Researcher: The target is a DUF2442 domain-containing protein from Pseudomonadota, with this sequence: MFYIKTIEPNAANYSIKITFSDNVTIIADFKELLEKGVMIALKNPATFNQVQIGHKGRSILWPEQDIDFCADSLRLKFYSSQAA

The starting design is a 64-residue minibinder: GDELEIVQVLVPLEDGDGPKPRSHFHFVRKSKLKAFMRFVEEVKKNNDPDEISELIHDWLSENQ

Predicted complex (target, then binder):
Amino acid sequence: MFYIKTIEPNAANYSIKITFSDNVTIIADFKELLEKGVMIALKNPATFNQVQIGHKGRSILWPEQDIDFCADSLRLKFYSSQAA
Amino acid sequence: GDELEIVQVLVPLEDGDGPKPRSHFHFVRKSKLKAFMRFVEEVKKNNDPDEISELIHDWLSENQ
């Protein structure tokens, strides 16, 4: 079970640097994800940068937009694109 | 290989923010989508909101 220790959003390229409880760091790239649906609201840089660590570090959260991304899912999706 | 698909699950809020659901996004392998959606619908019927997320997490851990 991995949980999120820190997040660093970068709205210039719509990415979030996420460090997990085992000190693995990923770069979650949201550029393509923000093109559809409820996630379009996150294209506003001020909104994107308001992302928070969710309950028990199991997600990242935009509370005013009611959008949550599972931490393990983000790790699964984006860890394979990163050399150790 | 088996591509990951983004999946939206609507879950009631745990901290009592009212009845407004939250969009929980997961990445699920394409080959597991039907089984995942069936599992999600079953847990939403039979569990409290705070248990739903934990059960989904456990299922994904065991099946992906």

How does it sit on the target?

Modeller: Every structure and binding effect here is computed, with none measured in a laboratory. The binder's second strand pairs with a target strand, its S23 and F25 making backbone hydrogen bonds along target D66, D68 and C70. Binder F25 and F27 cover a largely hydrophobic patch that includes target L33, V38, M39 and F69, while binder R22 and K20 form salt bridges with target D66. From the binder's first strand, I6 touches target F69, and L4 rests on target L76 and K77.

Researcher: Does binding survive Q8E, L13W, F25L and F27P intact?

Modeller: No, it is predicted to weaken greatly, so the starting design stays as the parent. Binder Q8 and L13 only grazed the target, whereas F25 and F27 lay on the hydrophobic patch. The variant has no reliable placement, so there are no new contacts to read. Proline lacks a backbone NH and may distort the pairing strand, but no single swap can be blamed.

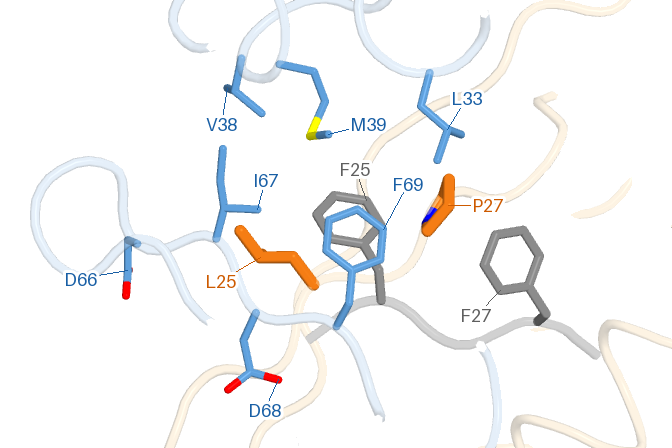
F25L and F27P near target L33, V38, M39 and F69, with old side chains gray, new ones orange and target residues blue. Only one of the repeated predictions is pictured each time, with dashes for its possible hydrogen bonds; some don't hold up in repeat predictions, and the text doesn't count them.

Researcher: Is the design with L4F and I6R predicted to strengthen or weaken binding?

Modeller: Predicted to weaken it, so the parent stays. Binder F4 keeps the leucine's contacts with target L76 and K77. Binder I6 sat against target F69, but R6 only skims target L33, M39 and F69. A charge probably suits that greasy surface poorly, though the bulkier F4 could also contribute.

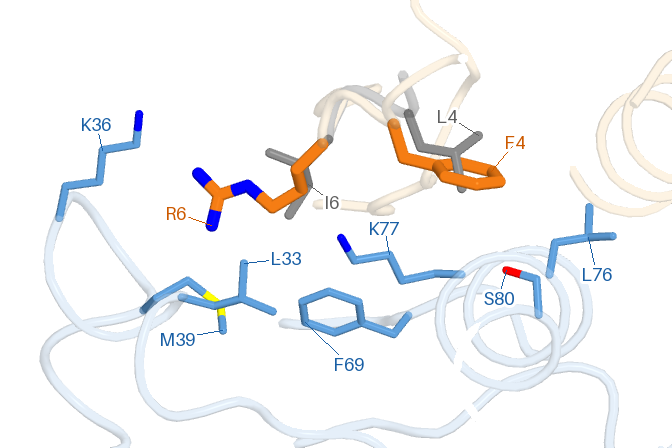
L4F and I6R with target L33, M39, F69, L76 and K77.

Researcher: What's the binding verdict on L4V with F27Q?

Modeller: Unfavorable: much weaker predicted binding, and both are dropped. Binder L4 touched target L76 and K77, and binder F27 lay against target L33, F69, S73 and K77. The new design cannot be placed with confidence. Shrinking one side chain and making the other polar plausibly loosens this hydrophobic cluster.

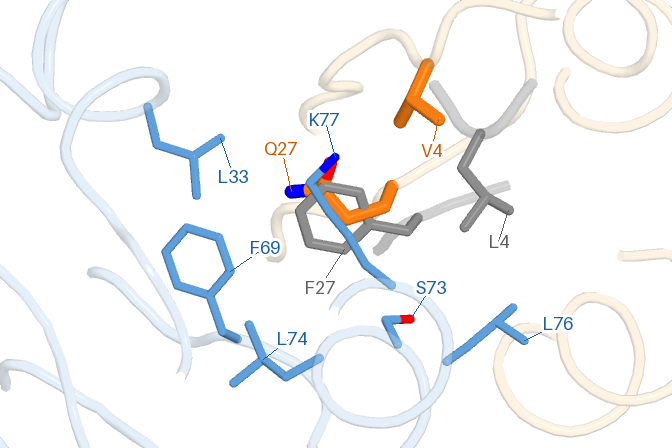
L4V and F27Q with target L33, F69, S73, L76 and K77.

Researcher: Briefly: D58N plus L60F, and binding?

Modeller: The pair improves it in the prediction, and this becomes the parent. Both sit in the binder's second helix. D58 had no stable partner, while N58 hydrogen-bonds to target R58 and touches target M1. Binder L60 grazed target S73, and F60 makes no lasting contact. Binder H24 and H26 gain hydrogen bonds to target D68 and S73 respectively, although binder K20 loses its salt bridge. The contacts point toward N58, but its effect is not isolated.

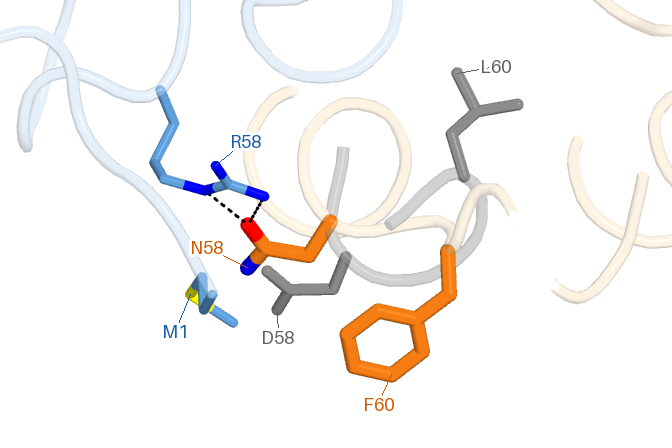
D58N and L60F with target M1 and R58, the old binder overlaid on the new pose.

Researcher: Does binding come through R22V and F25V intact?

Modeller: No, predicted binding falls sharply, and the parent stands. Binder R22 lay along target L61, D66 and D68 and formed a salt bridge with D66; valine hardly reaches them. Binder V25 keeps the backbone pairing and the contact with target F69, but gives up target V38, M39 and I67. Either loss could matter.

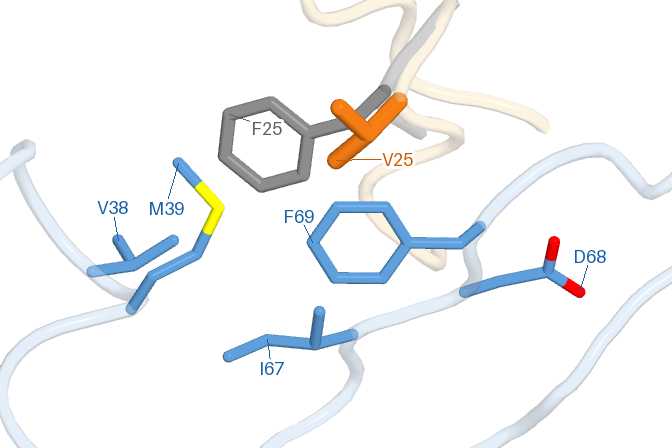
F25V with target V38, M39, I67, D68 and F69.

Researcher: Is H57Y expected to strengthen or weaken binding?

Modeller: Expected to weaken it, so it is not kept. Binder H57, in the second helix, sat against target R58, S59, D68 and C70. Tyrosine adds a hydrogen bond to target S59 and keeps one to D68, though it no longer packs there. Binder H24 and H26 lose their hydrogen bonds to the target, suggesting that the larger ring unsettles its neighbours.

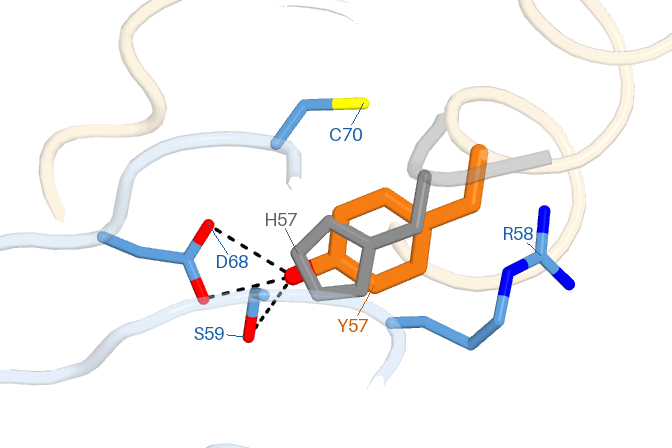
H57Y with target R58, S59, D68 and C70.

Researcher: What's the verdict on H26A with F60I?

Modeller: Favorable: stronger predicted binding, and both carry forward. On the binder's pairing strand, A26 gives up the histidine's packing on target C70 and S73 and its hydrogen bond to S73. Binder I60 now settles on those same residues, where F60 had no steady contact, and binder Q64 reaches target L76. The smaller side chains may let the helix lie closer.

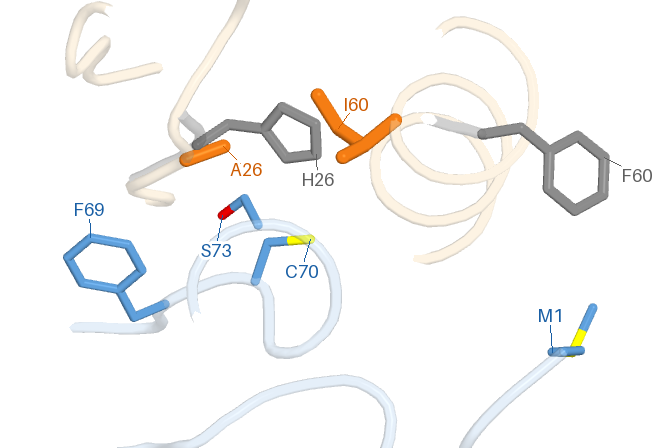
H26A and F60I with target F69, C70 and S73.

Researcher: Briefly: H57A and binding?

Modeller: Improves it, as modelled, making this the parent. Binder A57 keeps the backbone hydrogen bond and packing with target R58, while losing the histidine's contacts with target D68 and C70. Elsewhere, binder L13, H24 and D50 pick up target D66, C70 and H55 respectively. Since tyrosine did worse, I infer that this spot has little room and a small side chain fits more easily.

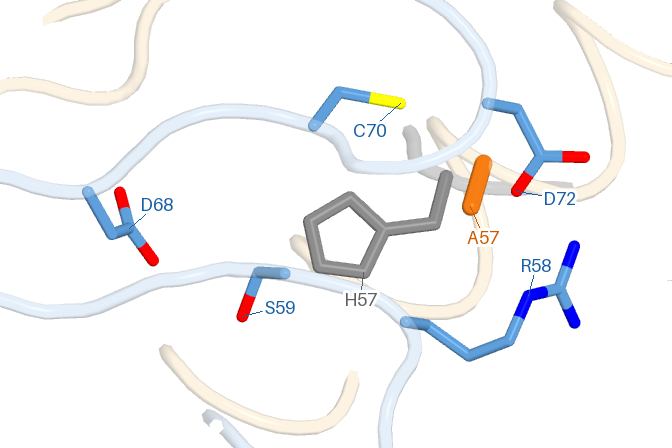
H57A with target R58, S59, D68 and C70.

Researcher: Does binding survive N58K intact?

Modeller: No, it is predicted to weaken, and the parent keeps N58. That asparagine hydrogen-bonded to target R58, which lysine only brushes. Losing the bond and putting one positive charge beside another is the likely cost. Binder F27 also loses contact with target F69.

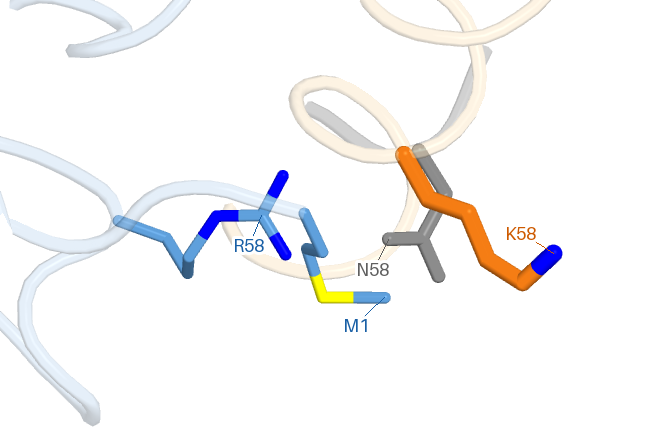
N58K with target M1 and R58.

Researcher: Is H24K predicted to strengthen or weaken binding?

Modeller: Predicted to weaken it, so H24 stays. On the binder's pairing strand, the histidine hydrogen-bonded to target D68 and leaned on both D68 and C70. Lysine forms a salt bridge with target D68 but leaves C70. Perhaps a flexible charged chain cannot make up for the fit of the compact ring.

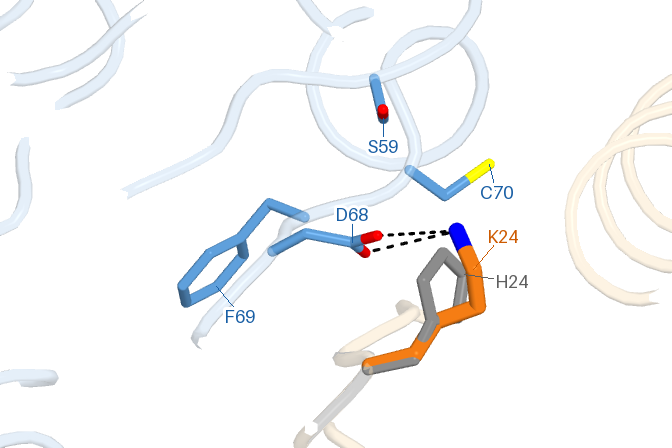
H24K with target S59, D68, F69 and C70.

Researcher: What's the binding verdict on L10E, P21I, F25V and F27L together?

Modeller: Favorable: stronger computed binding, and all four enter the parent. Binder position 10 stays off the target, and position 21 still just grazes target D66. Binder V25 and L27 keep their backbone hydrogen bonds and target F69, but cover less of the patch than the phenylalanines did. Binder Q8 and S23 now touch target V38, with Q8 hydrogen-bonding to its backbone, while binder H24 loses its hydrogen bond to target D68.

Removing proline may also help the strand, though no swap earns the credit alone. Because F25V is tolerated here, R22V looks the likelier cause of the earlier sharp drop, bearing in mind that the parents differ.

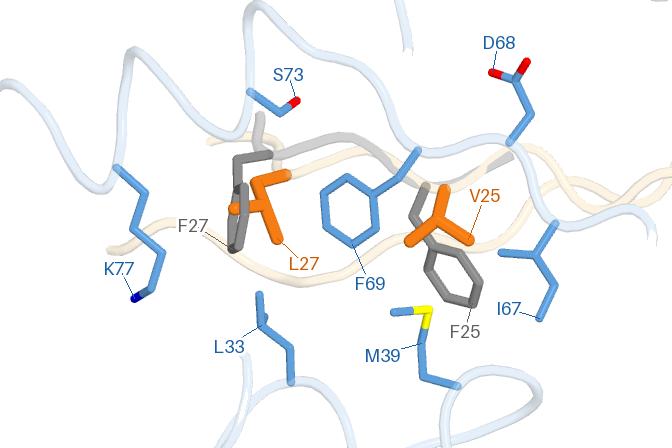
F25V and F27L with target L33, M39, I67, F69, S73 and K77.

Researcher: Briefly: E3L plus Q64R, and binding?

Modeller: No real effect is predicted, and the parent is unchanged. Binder position 3, in a loop, has no lasting target contact with either side chain. At the binder's far end, R64 rests on target L76 as Q64 did.

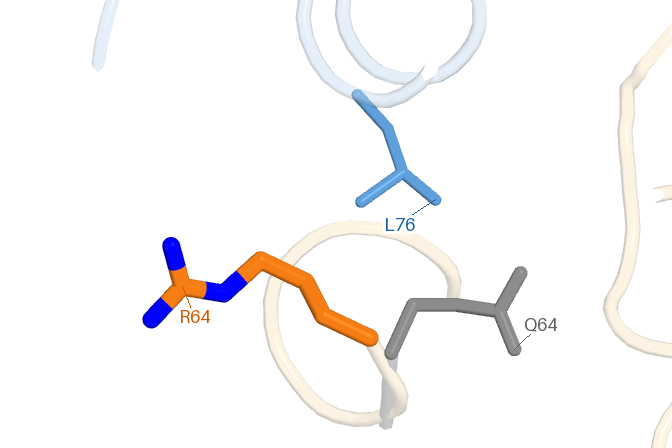
Q64R with target L76.

Researcher: Is binding left intact by S53R?

Modeller: No, modelled binding weakens, so serine stays. From the binder's second helix, S53 hydrogen-bonded to target S59 and D68. Arginine trades those bonds for a salt bridge with D68, while binder Q8 loses its hydrogen bond to target V38 and binder S23 loses its contact there. The long side chain probably nudges the binder out of position.

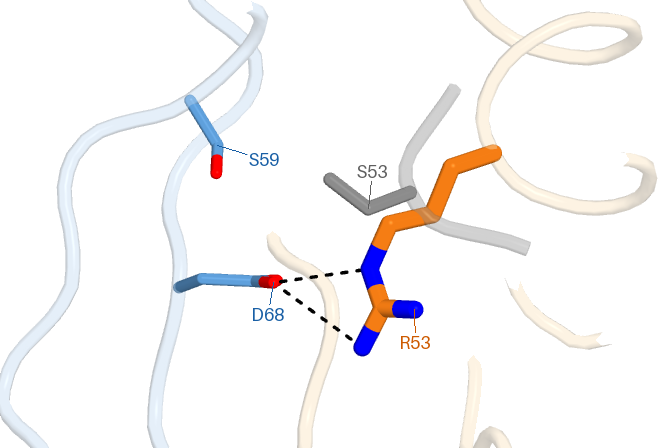
S53R with target S59 and D68.

Researcher: Is N58D predicted to strengthen or weaken binding?

Modeller: Neither; predicted binding stays about the same, and N58 is retained. Its hydrogen bond to target R58 becomes a salt bridge, and binder E54 gains contact with target H55. Either side chain seems a suitable partner for the arginine. This swap restores the starting residue, which cautions against crediting the earlier gain to D58N alone.

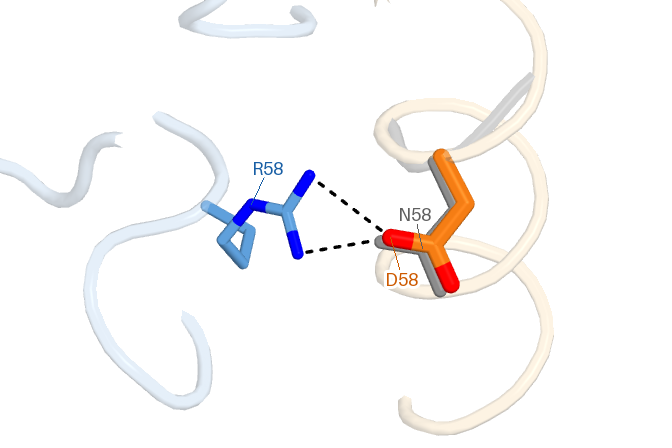
N58D with target R58.

Researcher: What's the verdict on Q8L with S53R?

Modeller: Unfavorable: weaker predicted binding, and neither is kept. Binder L8 cannot make the glutamine's hydrogen bond to the backbone of target V38, and only skims V38 and M39. Binder R53 again replaces the serine's hydrogen bonds with a salt bridge to target D68, and binder L27 loses target F69. S53R did worse alone, so the share due to Q8L is unclear.

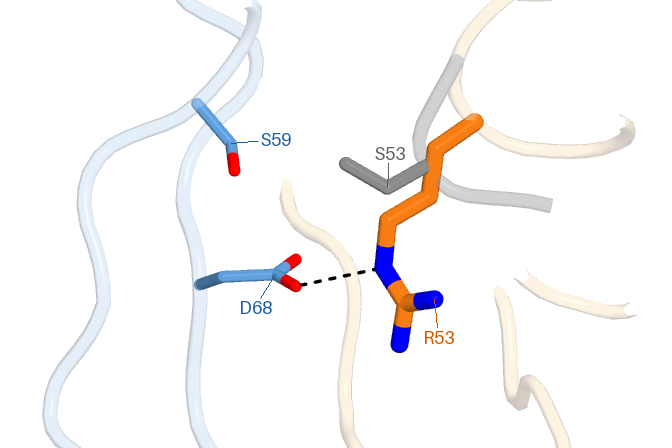
S53R with target S59 and D68.

Researcher: Briefly: E3L alone, and binding?

Modeller: Essentially no effect in the prediction, so the parent stands. Neither glutamate nor leucine at this binder loop position holds a steady contact with the target.

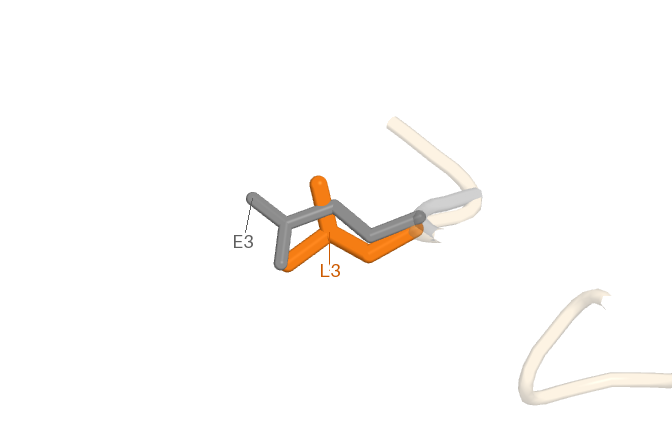
E3L, with no target residue near enough to be drawn.

Researcher: Which design comes out best overall?

Modeller: The one carrying L10E, P21I, F25V, H26A, F27L, H57A, D58N and L60I. It is predicted to bind far better than the start, with a confidently modelled interface. Its sequence is: GDELEIVQVEVPLEDGDGPKIRSHVALVRKSKLKAFMRFVEEVKKNNDPDEISELIANWISENQ

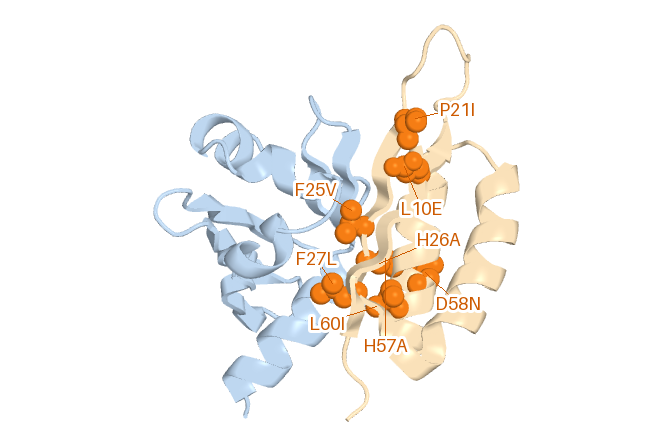
The whole final complex, with the target pale blue, the binder pale orange and side chains that differ from the start as orange spheres.

Researcher: What does this target want from a binder?

Modeller: The predictions favor a strand that pairs through binder positions 23 and 25 with the backbone of target D66, D68 and C70. Along it, they favor arginine at 22 for target D66, histidine over lysine at 24, and hydrophobic side chains at 25 and 27 against target F69, where valine and leucine can suffice. Next to that strand, binder L4 covers target L76 and K77, and binder Q8 reaches target V38.

On the binder's second helix, they favor serine at 53 for target S59 and D68, a small residue at 57, and asparagine or aspartate at 58 for target R58. Isoleucine at 60, paired with alanine at 26, fits against target C70.

They disfavor tyrosine at binder position 57 and long positive side chains at 24, 53 and 58, even where a salt bridge forms. Less certainly, because those swaps came in combinations, they argue against losing binder R22, placing arginine at 6, or putting proline or glutamine at 27.